# Design review: a nanobody against an ACT domain-containing protein

The target is an ACT domain-containing protein from Alphaproteobacteria, and the sequence shown may be only one domain of it.

Target: MATSNTNTGEAGTPENDGAPPVACFSVLTEADPSAVPRVLEIFALRDLIPSQIHVTRSGGDNVRAPESELTIDVQVSGVGRDASEAIARKLRAIICVHSVLTSERQPHSSL

The site is built largely from the target's loops. An uncharged stretch from Ile94 to Val97 lies beside an acidic loop carrying Glu30 and Asp32, with His98 on the adjoining strand. Around them are Arg64, Ala65, Pro66 and Glu69, and helical positions that include Arg38, Arg89, Arg92 and Ala93.

The binder is a 124-residue nanobody, numbered sequentially along its chain rather than by an antibody scheme.

Starting design: QVQLVESGGGLVQAGGSLRLSCAASRRGFIIYTMAWFRQAPGKEREFVAKIRWKDGAATYGDSVKGRFTISRDKGKNTVYLQMDSLKPEDTAVYYCAAYAYTLDGGYRVYSDYWGQGTQVTVSS

A model of the two together, with the target as the first chain:
């Protein structure tokens, strides 16, 4: 039997003990009152408490116009790359979500 | 009462193509987004594709990108899914879904709407 195993995670453990990286999700949705709770529920179901949540409404000339959009930016610490991708897939499955962008940043030592 | 009606499912050989359609069955239904999902037996429902109604912007699940194309006809309140280069793993019940609103007492009532599903079977 061949012993090549490509599913083994990175074994190296560098001595970098800094603060855990921050997963960032930028979620674009229709401007609907239920969009924010539906997005946040994805994190709640994974027992995740975001460190920051920012919601901005933009687009359209009329507050009630159907072309208005929400940008929901969520930051959460302690989420690895595989978990971030799984969360993004769940977010994209919300029908009123148009797109999800993910990124990762290292926290600063100060506020 | 809003209904989404899928059609176009069936049996096809691997490498083949199918085109699914889904139409909303009544007026007064204002669509923001339409989407396709699929579910194989024993698996969770999987996002396939969605299209933003106003400008046609489309997004796709990773497993179908490059092989499937979503499109819409606003005049018929109909969304289409062109499925090319089909594989046995594409075998599933395909569901049409919509994020839309209707009016109730002068207020917009937003909801997710789901069709009954259409079977797609890809034989090897």
């Amino acid at each position: 039997m061949a012993t090549s195993n490509t599913n083994t995670g990175e074994a190296g453990t560098p001595e970098n003990d800094g603060a855990p990286p921050v997963a960032c999700f930028s979620v674009l949705t229709e401007a609907d009152p239920s969009a924010v709770p539906r997005v946040l529920e994805i994190f709640a179901l994974r027992d995740l408490i975001p460190s920051q949540i920012h919601v901005t409404r933009s687009g359209g000339d009329n507050v009630r116009a159907p072309e208005s959009e929400l940008t929901i930016d969520v930051q959460v610490s302690g989420v690895g790359r595989d978990a971030s991708e799984a969360i993004a897939r769940k977010l994209r499955a919300i029908i009123c979500v148009h797109s999800v962008l993910t990124s990762e940043r290292q926290p600063h030592s100060s506020l | 009462q809003v209904q989404l009606v899928e059609s176009g499912g069936g049996l096809v050989q691997a490498g083949g193509s199918l085109r699914l359609s889904c139409a909303a069955s009544r007026r007064g239904f204002i669509i923001y987004t339409m989407a396709w999902f699929r579910q194989a037996p024993g698996k969770e429902r999987e996002f396939v594709a969605k299209i933003r109604w106003k400008d046609g912007a489309a997004t796709y699940g990773d497993s179908v990108k490059g092989r499937f194309t979503i499109s819409r006809d606003k005049g018929k309140n109909t969304v289409y899914l062109q499925m090319d280069s089909l594989k046995p793993e594409d075998t599933a019940v395909y569901y049409c879904a919509a994020y839309a609103y209707t009016l109730d007492g002068g207020y917009r009532v937003y909801s997710d709407y789901w069709g009954q599903g259409t079977q797609v079977t890809v034989s090897s």

All three CDRs and part of the framework meet the target. Each candidate makes one or more changes to the current lead, initially this design, and is compared with it. Every structure and binding effect here comes from calculation, not experiment.

## 1. Y99M

Y99M is predicted to impair binding severely. In CDR3, Tyr99 hydrogen-bonds to the target's Asp32 and packs against Asp32, Ile95 and Cys96. With methionine there, the binder can no longer be placed reliably. The flexible side chain may fit this spot poorly, but without a dependable structure the cause stays open. The starting design remains the lead.

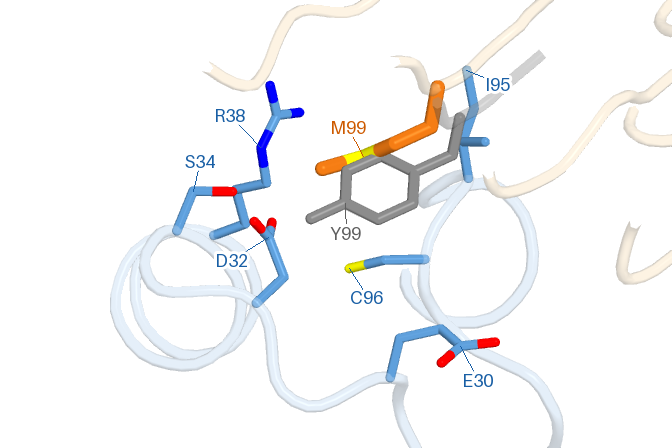
Y99M beside the target's Glu30, Asp32, Ile95 and Cys96, with the old side chain gray, the new one orange and target residues blue. Dashes in these pictures mark polar contacts in a single prediction; the text follows the consensus of the predictions, so the two can differ.

## 2. R108D/D112Y

With R108D/D112Y, both in CDR3, predicted affinity rises sharply. Asp112 forms a salt bridge with the target's Arg38 and packs on Ile95. Tyrosine gives up the bridge but packs against Asp32, Arg38 and Ile95 and hydrogen-bonds to Asp32, plausibly suiting a patch that mixes charged and nonpolar surface.

Arg108 only grazes the target's Arg64, and Asp108 makes no lasting contact, though it may relieve repulsion. The framework also trades salt bridges, losing Glu44 to target Lys90 and gaining Asp62 to target Arg89. Neither change can be credited alone, and both enter the lead.

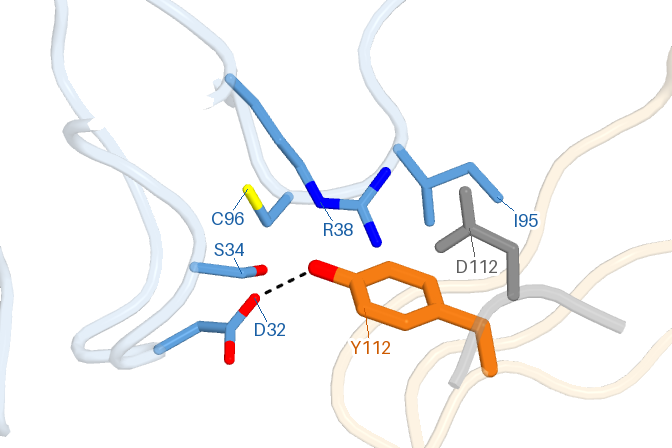
D112Y with the target's Asp32, Arg38 and Ile95.

## 3. T102V/D108R/Y112D

Predicted affinity falls steeply with T102V/D108R/Y112D, which undoes the previous pair and adds a CDR3 valine. Asp112 regains its salt bridge with the target's Arg38 but loses tyrosine's hold on Asp32, and the binder's Asp62 parts from target Arg89. Positions 102 and 108 make no stable contact before or after. The result supports keeping the earlier pair, though Val102 may contribute to the loss.

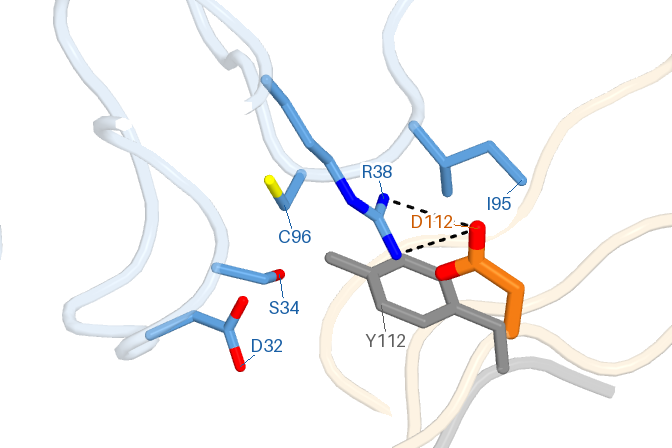
Y112D with the target's Asp32, Arg38 and Ile95.

## 4. Y32A

Y32A is predicted to impair binding greatly. The CDR1 tyrosine packs on the target's Glu30 and Pro66 and hydrogen-bonds to the backbone of Arg64. Alanine reaches only Glu30, and the binder's Tyr110 also loses its packing on Arg64. In this background, nothing appears to replace the ring's link to that part of the target, and the lead keeps Tyr32.

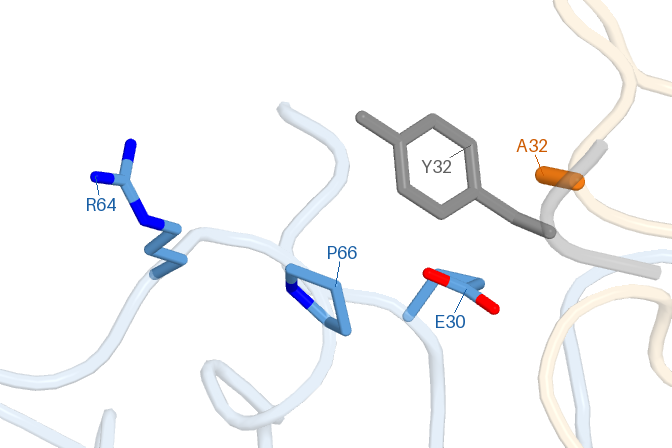
Y32A with the target's Glu30, Arg64 and Pro66.

## 5. I30T/A100V

The pair I30T/A100V brings a large fall in predicted affinity. Neither position, in CDR1 and CDR3 respectively, holds a contact with the target before or after. Yet the binder's Tyr32 and Tyr110 both let go of target Arg64. The new β-branched side chains may act indirectly by reshaping the loops. The lead is unchanged.

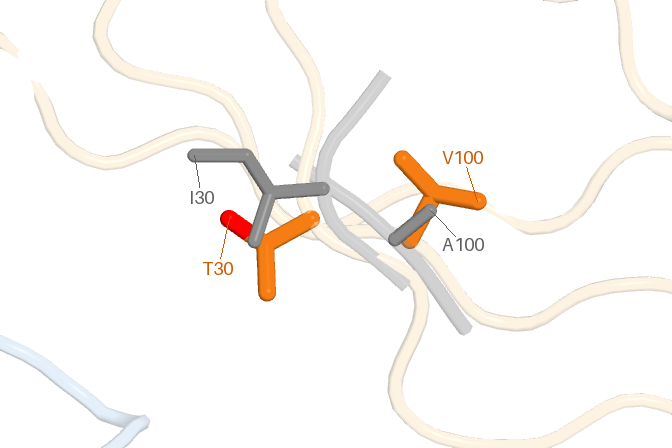
I30T/A100V, with no target residue near enough to be drawn.

## 6. I30T/Y32A/A100V

Combined, I30T/Y32A/A100V is predicted to improve binding, although each of the two preceding candidates scores far below the lead. Thr30 and Val100 still have no steady target partner, and Ala32 merely brushes the target's Glu30. The gains come in CDR3, where Tyr99 packs on target Ile95 and Cys96, and Tyr101 on Pro66. Losses include the Lys54 salt bridge to target Glu69 and the Tyr112 hydrogen bond to target Asp32.

One reading is that removing the bulky Tyr32 lets the altered loops settle, with Tyr101 taking over at Pro66. All three changes join the lead.

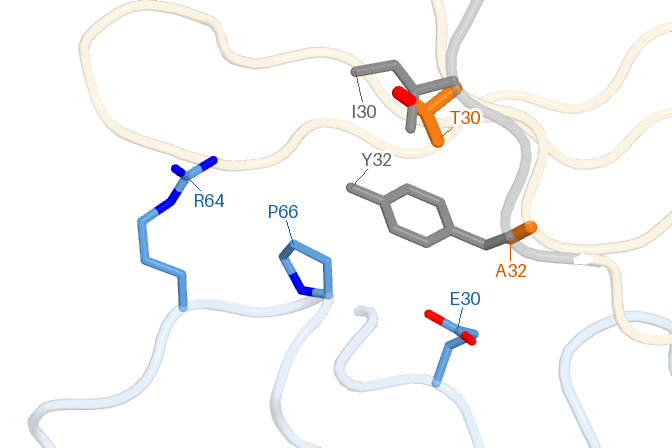
Y32A and I30T with the target's Glu30, Arg64 and Pro66.

## 7. R52H/T59E

R52H/T59E, in CDR2, is predicted to impair binding markedly. Arg52 forms a salt bridge with the target's Glu69 and packs on His98. Histidine keeps the packing and adds a hydrogen bond to His98, but the bridge is gone. Glu59, like threonine, only skims target Arg92 and His98, while CDR3 loses packing on Ala65 and Pro66. The missing charge pair is a likely but unisolated cause, and the lead stands.

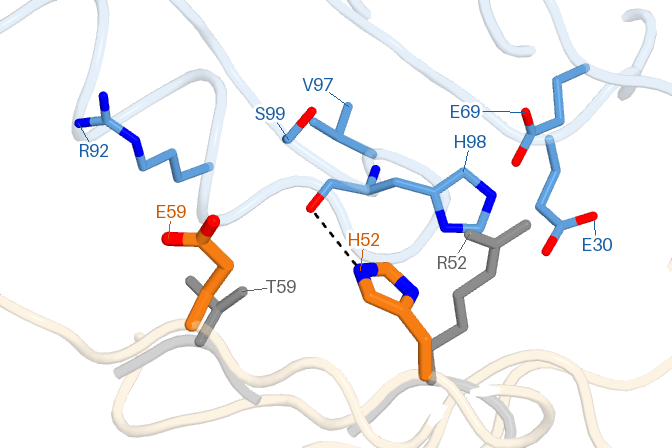
R52H/T59E with the target's Glu69, Arg92 and His98.

## 8. Y99L/L103R/D108Y

Predicted affinity holds about level with Y99L/L103R/D108Y, all in CDR3. Leu99 keeps tyrosine's packing on the target's Glu30 and Cys96 but drops Asp32 and Ile95, and the binder's Tyr112 picks up the hydrogen bond to Asp32.

In the current lead, Leu103 packs on target Arg64, while Asp108 now forms a salt bridge with it and hydrogen-bonds to the Ala65 backbone. Arg103 has no steady contact, and Tyr108 retains only the packing on Ala65 and Pro66. Gains and losses may cancel, and nothing is carried forward.

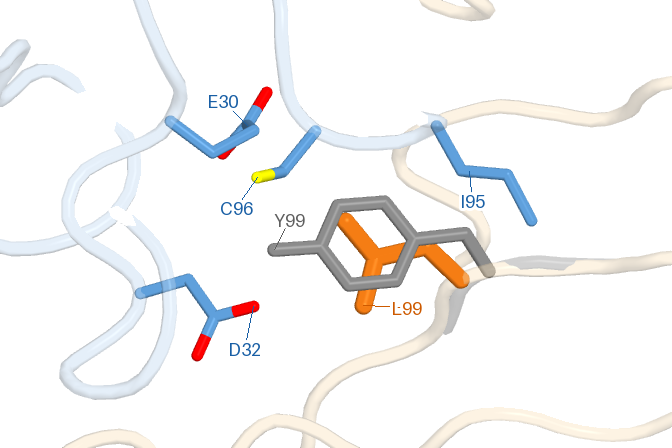
Y99L with the target's Glu30, Asp32, Ile95 and Cys96.

## 9. Y99G/Y101F/L103R

Y99G/Y101F/L103R leaves predicted binding essentially unchanged. Gly99 surrenders nearly all of tyrosine's contacts, but its neighbors spread out. Phe101 extends from the target's Pro66 to Glu30 and Ala65, Tyr110 reaches Cys96, and Tyr112 hydrogen-bonds to Asp32. Arg103 packs on target Arg64, at the price of bringing like charges together. The surrounding rings seem able to cover for a missing side chain at 99, but the lead stays as it is.

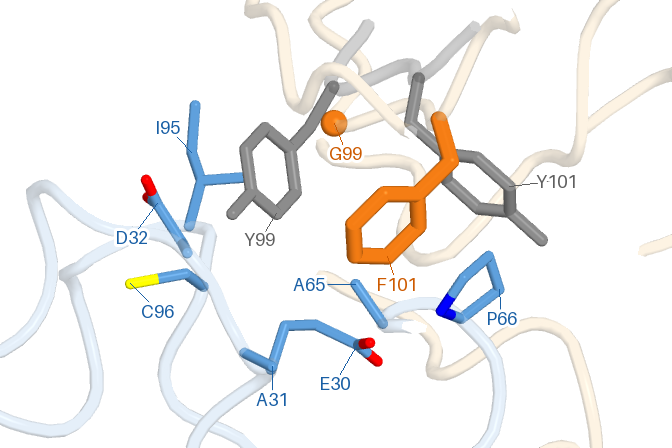
Y99G/Y101F with the target's Glu30, Asp32, Pro66, Ile95 and Cys96.

## 10. K50V/Y110H

K50V/Y110H causes a steep drop in predicted affinity, and no trustworthy complex emerges. Lys50 in CDR2 hydrogen-bonds to the backbone of the target's Arg92, Ile94 and Val97, an arrangement suited to an ammonium group and impossible for valine's side chain. Tyr110 in CDR3 hydrogen-bonds to target Glu30 and packs on Glu30, Asp32 and Ala65. Either loss could be responsible, and both residues stay in the lead.

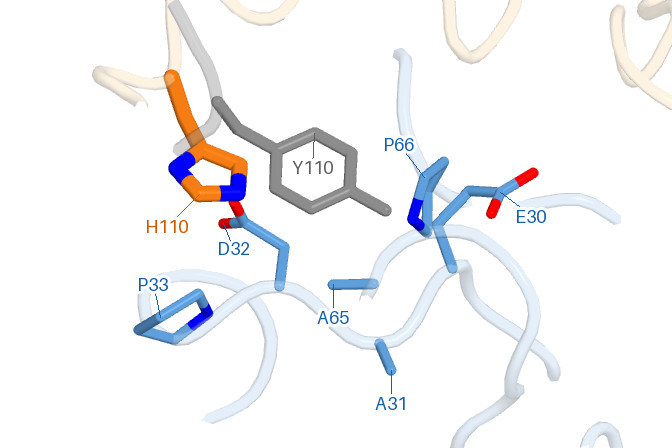
Y110H with the target's Glu30, Asp32 and Ala65.

## 11. K50Y/A97M/Y99W

K50Y/A97M/Y99W is predicted to impair binding heavily, again leaving the binder's placement uncertain. Tyrosine is unlikely to reproduce the backbone bonds of Lys50. In CDR3, Ala97 sits at the fringe of the target's Ile95 and Tyr99 already lies against Ile95 and Cys96, so larger residues could crowd that surface. These possibilities cannot be separated, and the candidate is set aside.

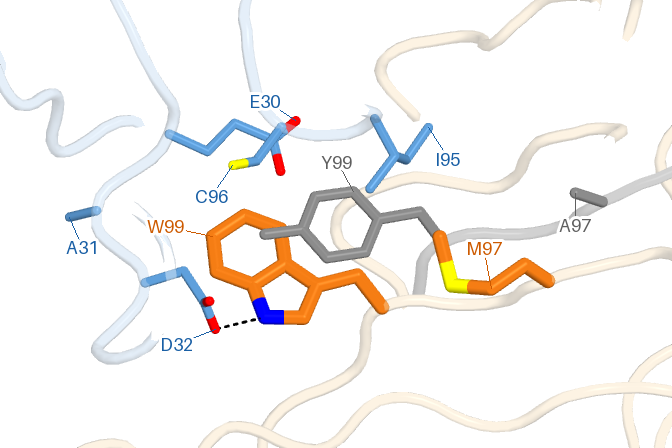
Y99W and A97M with the target's Asp32, Ile95 and Cys96.

## 12. T33I/L103Y/D108W

Predicted affinity falls with T33I/L103Y/D108W. In CDR1, Ile33 extends threonine's packing from the target's Ile95 to Cys96 and His98. However, Tyr103 loses leucine's contact with target Arg64, and Trp108 keeps the packing on Ala65 and Pro66 without aspartate's salt bridge or backbone bond. The binder's Tyr110 also loses its hydrogen bond to target Glu30. The extra nonpolar contact apparently fails to offset these losses, so the lead holds.

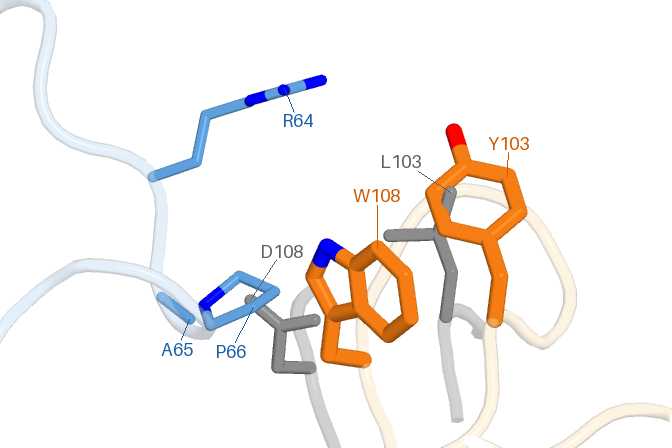
D108W and L103Y with the target's Arg64, Ala65 and Pro66.

## 13. D108E/Y110H

Though chemically modest, D108E/Y110H is predicted to impair binding substantially. Glu108 keeps the negative charge but only glances off the target's Val63 to Pro66, without the Arg64 salt bridge. His110 loses the bond to target Glu30 and scarcely meets Ala31 and Asp32. Side-chain reach may matter as much as chemical class here, although the individual costs are unknown. Neither change is kept.

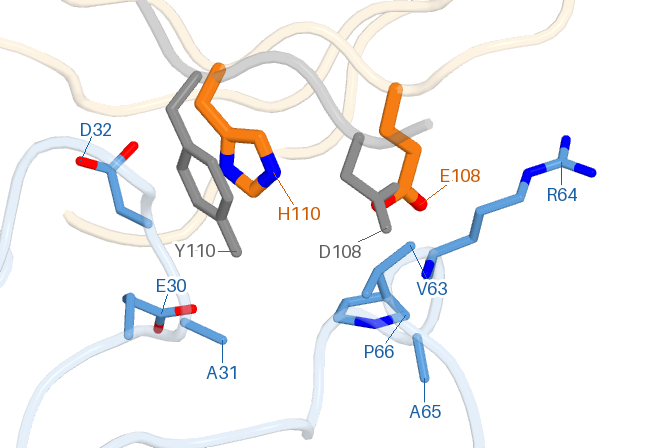
Y110H and D108E with the target's Glu30, Asp32, Arg64 and Pro66.

## 14. R52V/Y112R

With R52V/Y112R, predicted affinity falls a long way and the model finds no convincing binding mode. Valine cannot replace the Arg52 salt bridge to the target's Glu69. Tyr112 packs on target Arg38 and Ile95, so arginine there would probably bring positive charge up against Arg38. Either or both could explain the result, and the lead is retained.

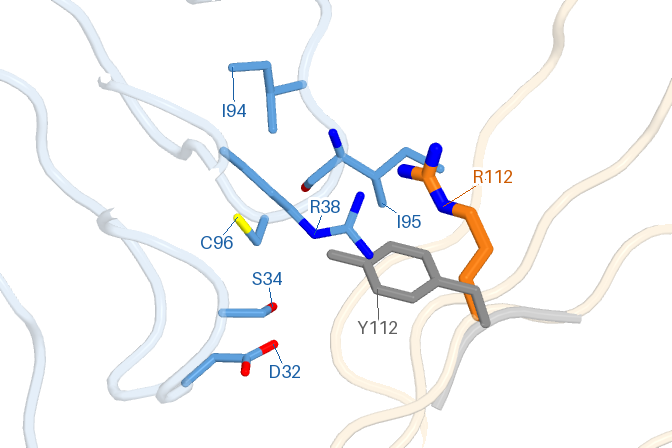
Y112R, laid onto the earlier design's pose, with the target's Asp32, Arg38 and Ile95.

## 15. Y99L

On its own, Y99L is predicted to improve binding. Leucine packs on the target's Glu30 and Cys96, giving up Ile95 and the hydrogen bond to Asp32. The binder's Tyr112 now packs on Asp32 and hydrogen-bonds to it, as it also does with glycine at 99. A compact, branched residue may leave room for Tyr112 while keeping packing that glycine lacks.

The result suggests that L103R/D108Y masks this benefit in candidate 8. Leu99 enters the lead.

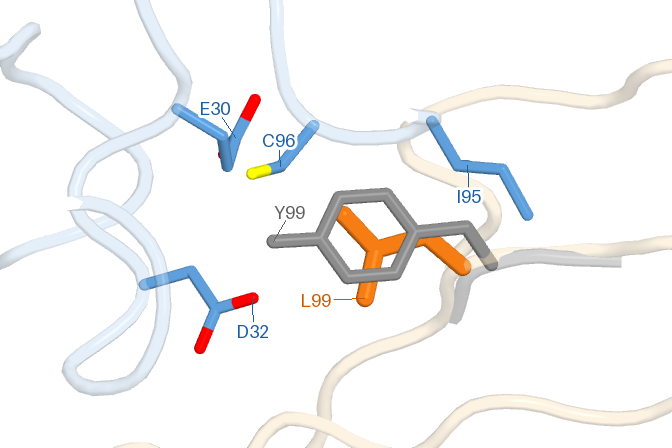
Y99L with the target's Glu30, Asp32, Ile95 and Cys96.

## 16. T59I

T59I makes no appreciable difference to predicted affinity. The CDR2 threonine lightly touches the target's Arg92 and His98, and isoleucine packs against both. Added nonpolar contact with these polar residues seems to be worth little, and the lead keeps Thr59.

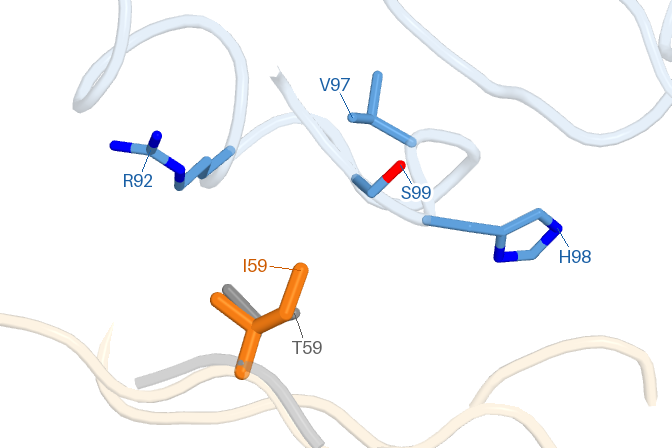
T59I with the target's Arg92 and His98.

## 17. A32H

A32H is predicted to impair binding strongly. Where alanine hardly reaches the target's Glu30, histidine hydrogen-bonds to it and packs on Glu30 and Pro66. But the binder's Leu99 loses its packing on Glu30, Tyr110 its hydrogen bond to Glu30, and Lys54 its bond to the Pro66 backbone. The ring appears to displace more useful interactions, echoing the poor showing of Tyr32 alongside Thr30 and Val100. Ala32 stays.

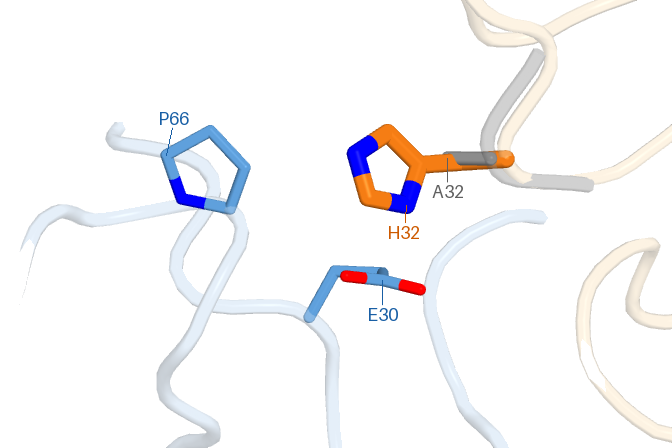
A32H with the target's Glu30 and Pro66.

## 18. L99E

Predicted affinity plunges with L99E, and the complex can no longer be modelled with confidence. Leu99 packs on the target's Glu30 and Cys96, close to Asp32. A carboxylate there would probably be repelled by the acidic loop and be costly to bury. The lead keeps leucine.

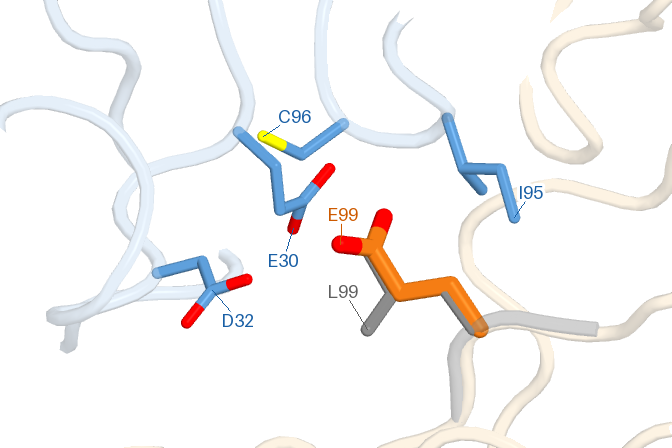
L99E, laid onto the earlier design's pose, with the target's Glu30, Asp32 and Cys96.

## The final design

The best design overall is candidate 15, which differs from the start by I30T/Y32A/Y99L/A100V/R108D/D112Y. It is predicted to bind far better than the starting nanobody, and its interface is modelled with confidence.

Final design: QVQLVESGGGLVQAGGSLRLSCAASRRGFTIATMAWFRQAPGKEREFVAKIRWKDGAATYGDSVKGRFTISRDKGKNTVYLQMDSLKPEDTAVYYCAALVYTLDGGYDVYSYYWGQGTQVTVSS

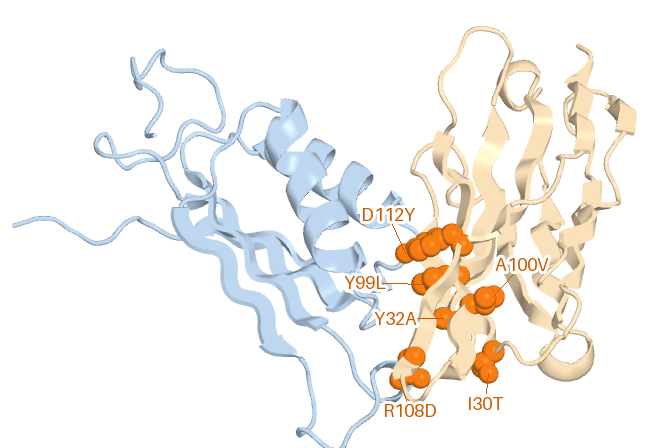
The final complex, with the target pale blue, the binder pale orange and side chains that differ from the start as orange spheres.

## What this target wants from a binder

The predictions favor close packing around the target's Ile95, supplied by the binder's Thr33, Phe37, Lys50, Tyr112 and Trp114, with Phe47 on neighboring Ala93. At the target's acidic loop they favor uncharged side chains: Tyr110 bonding to Glu30, Tyr112 bonding to Asp32, and Leu99 against Glu30 and Cys96. Position 99 is selective, since glutamate and, in the starting background, methionine each fare badly alone.

Around this core, the preferred designs carry well-placed charges. The binder's Lys50 binds the target backbone at Arg92, Ile94 and Val97, while Arg52 pairs with target Glu69, Asp108 with Arg64, and Asp62 with Arg89. Positions 50, 52, 108, 110 and 112 are only ever changed in combination, so their individual importance is inferred.

The predictions also favor a small residue at binder position 32, but only together with the Thr30/Val100 pair, an arrangement in which Tyr101 covers target Pro66. They argue against restoring a ring at 32 in that setting, placing an acid at 99, or replacing Lys50 or Arg52. Positive charge facing target Arg38 also looks risky, as does any new contact that costs neighboring residues theirs.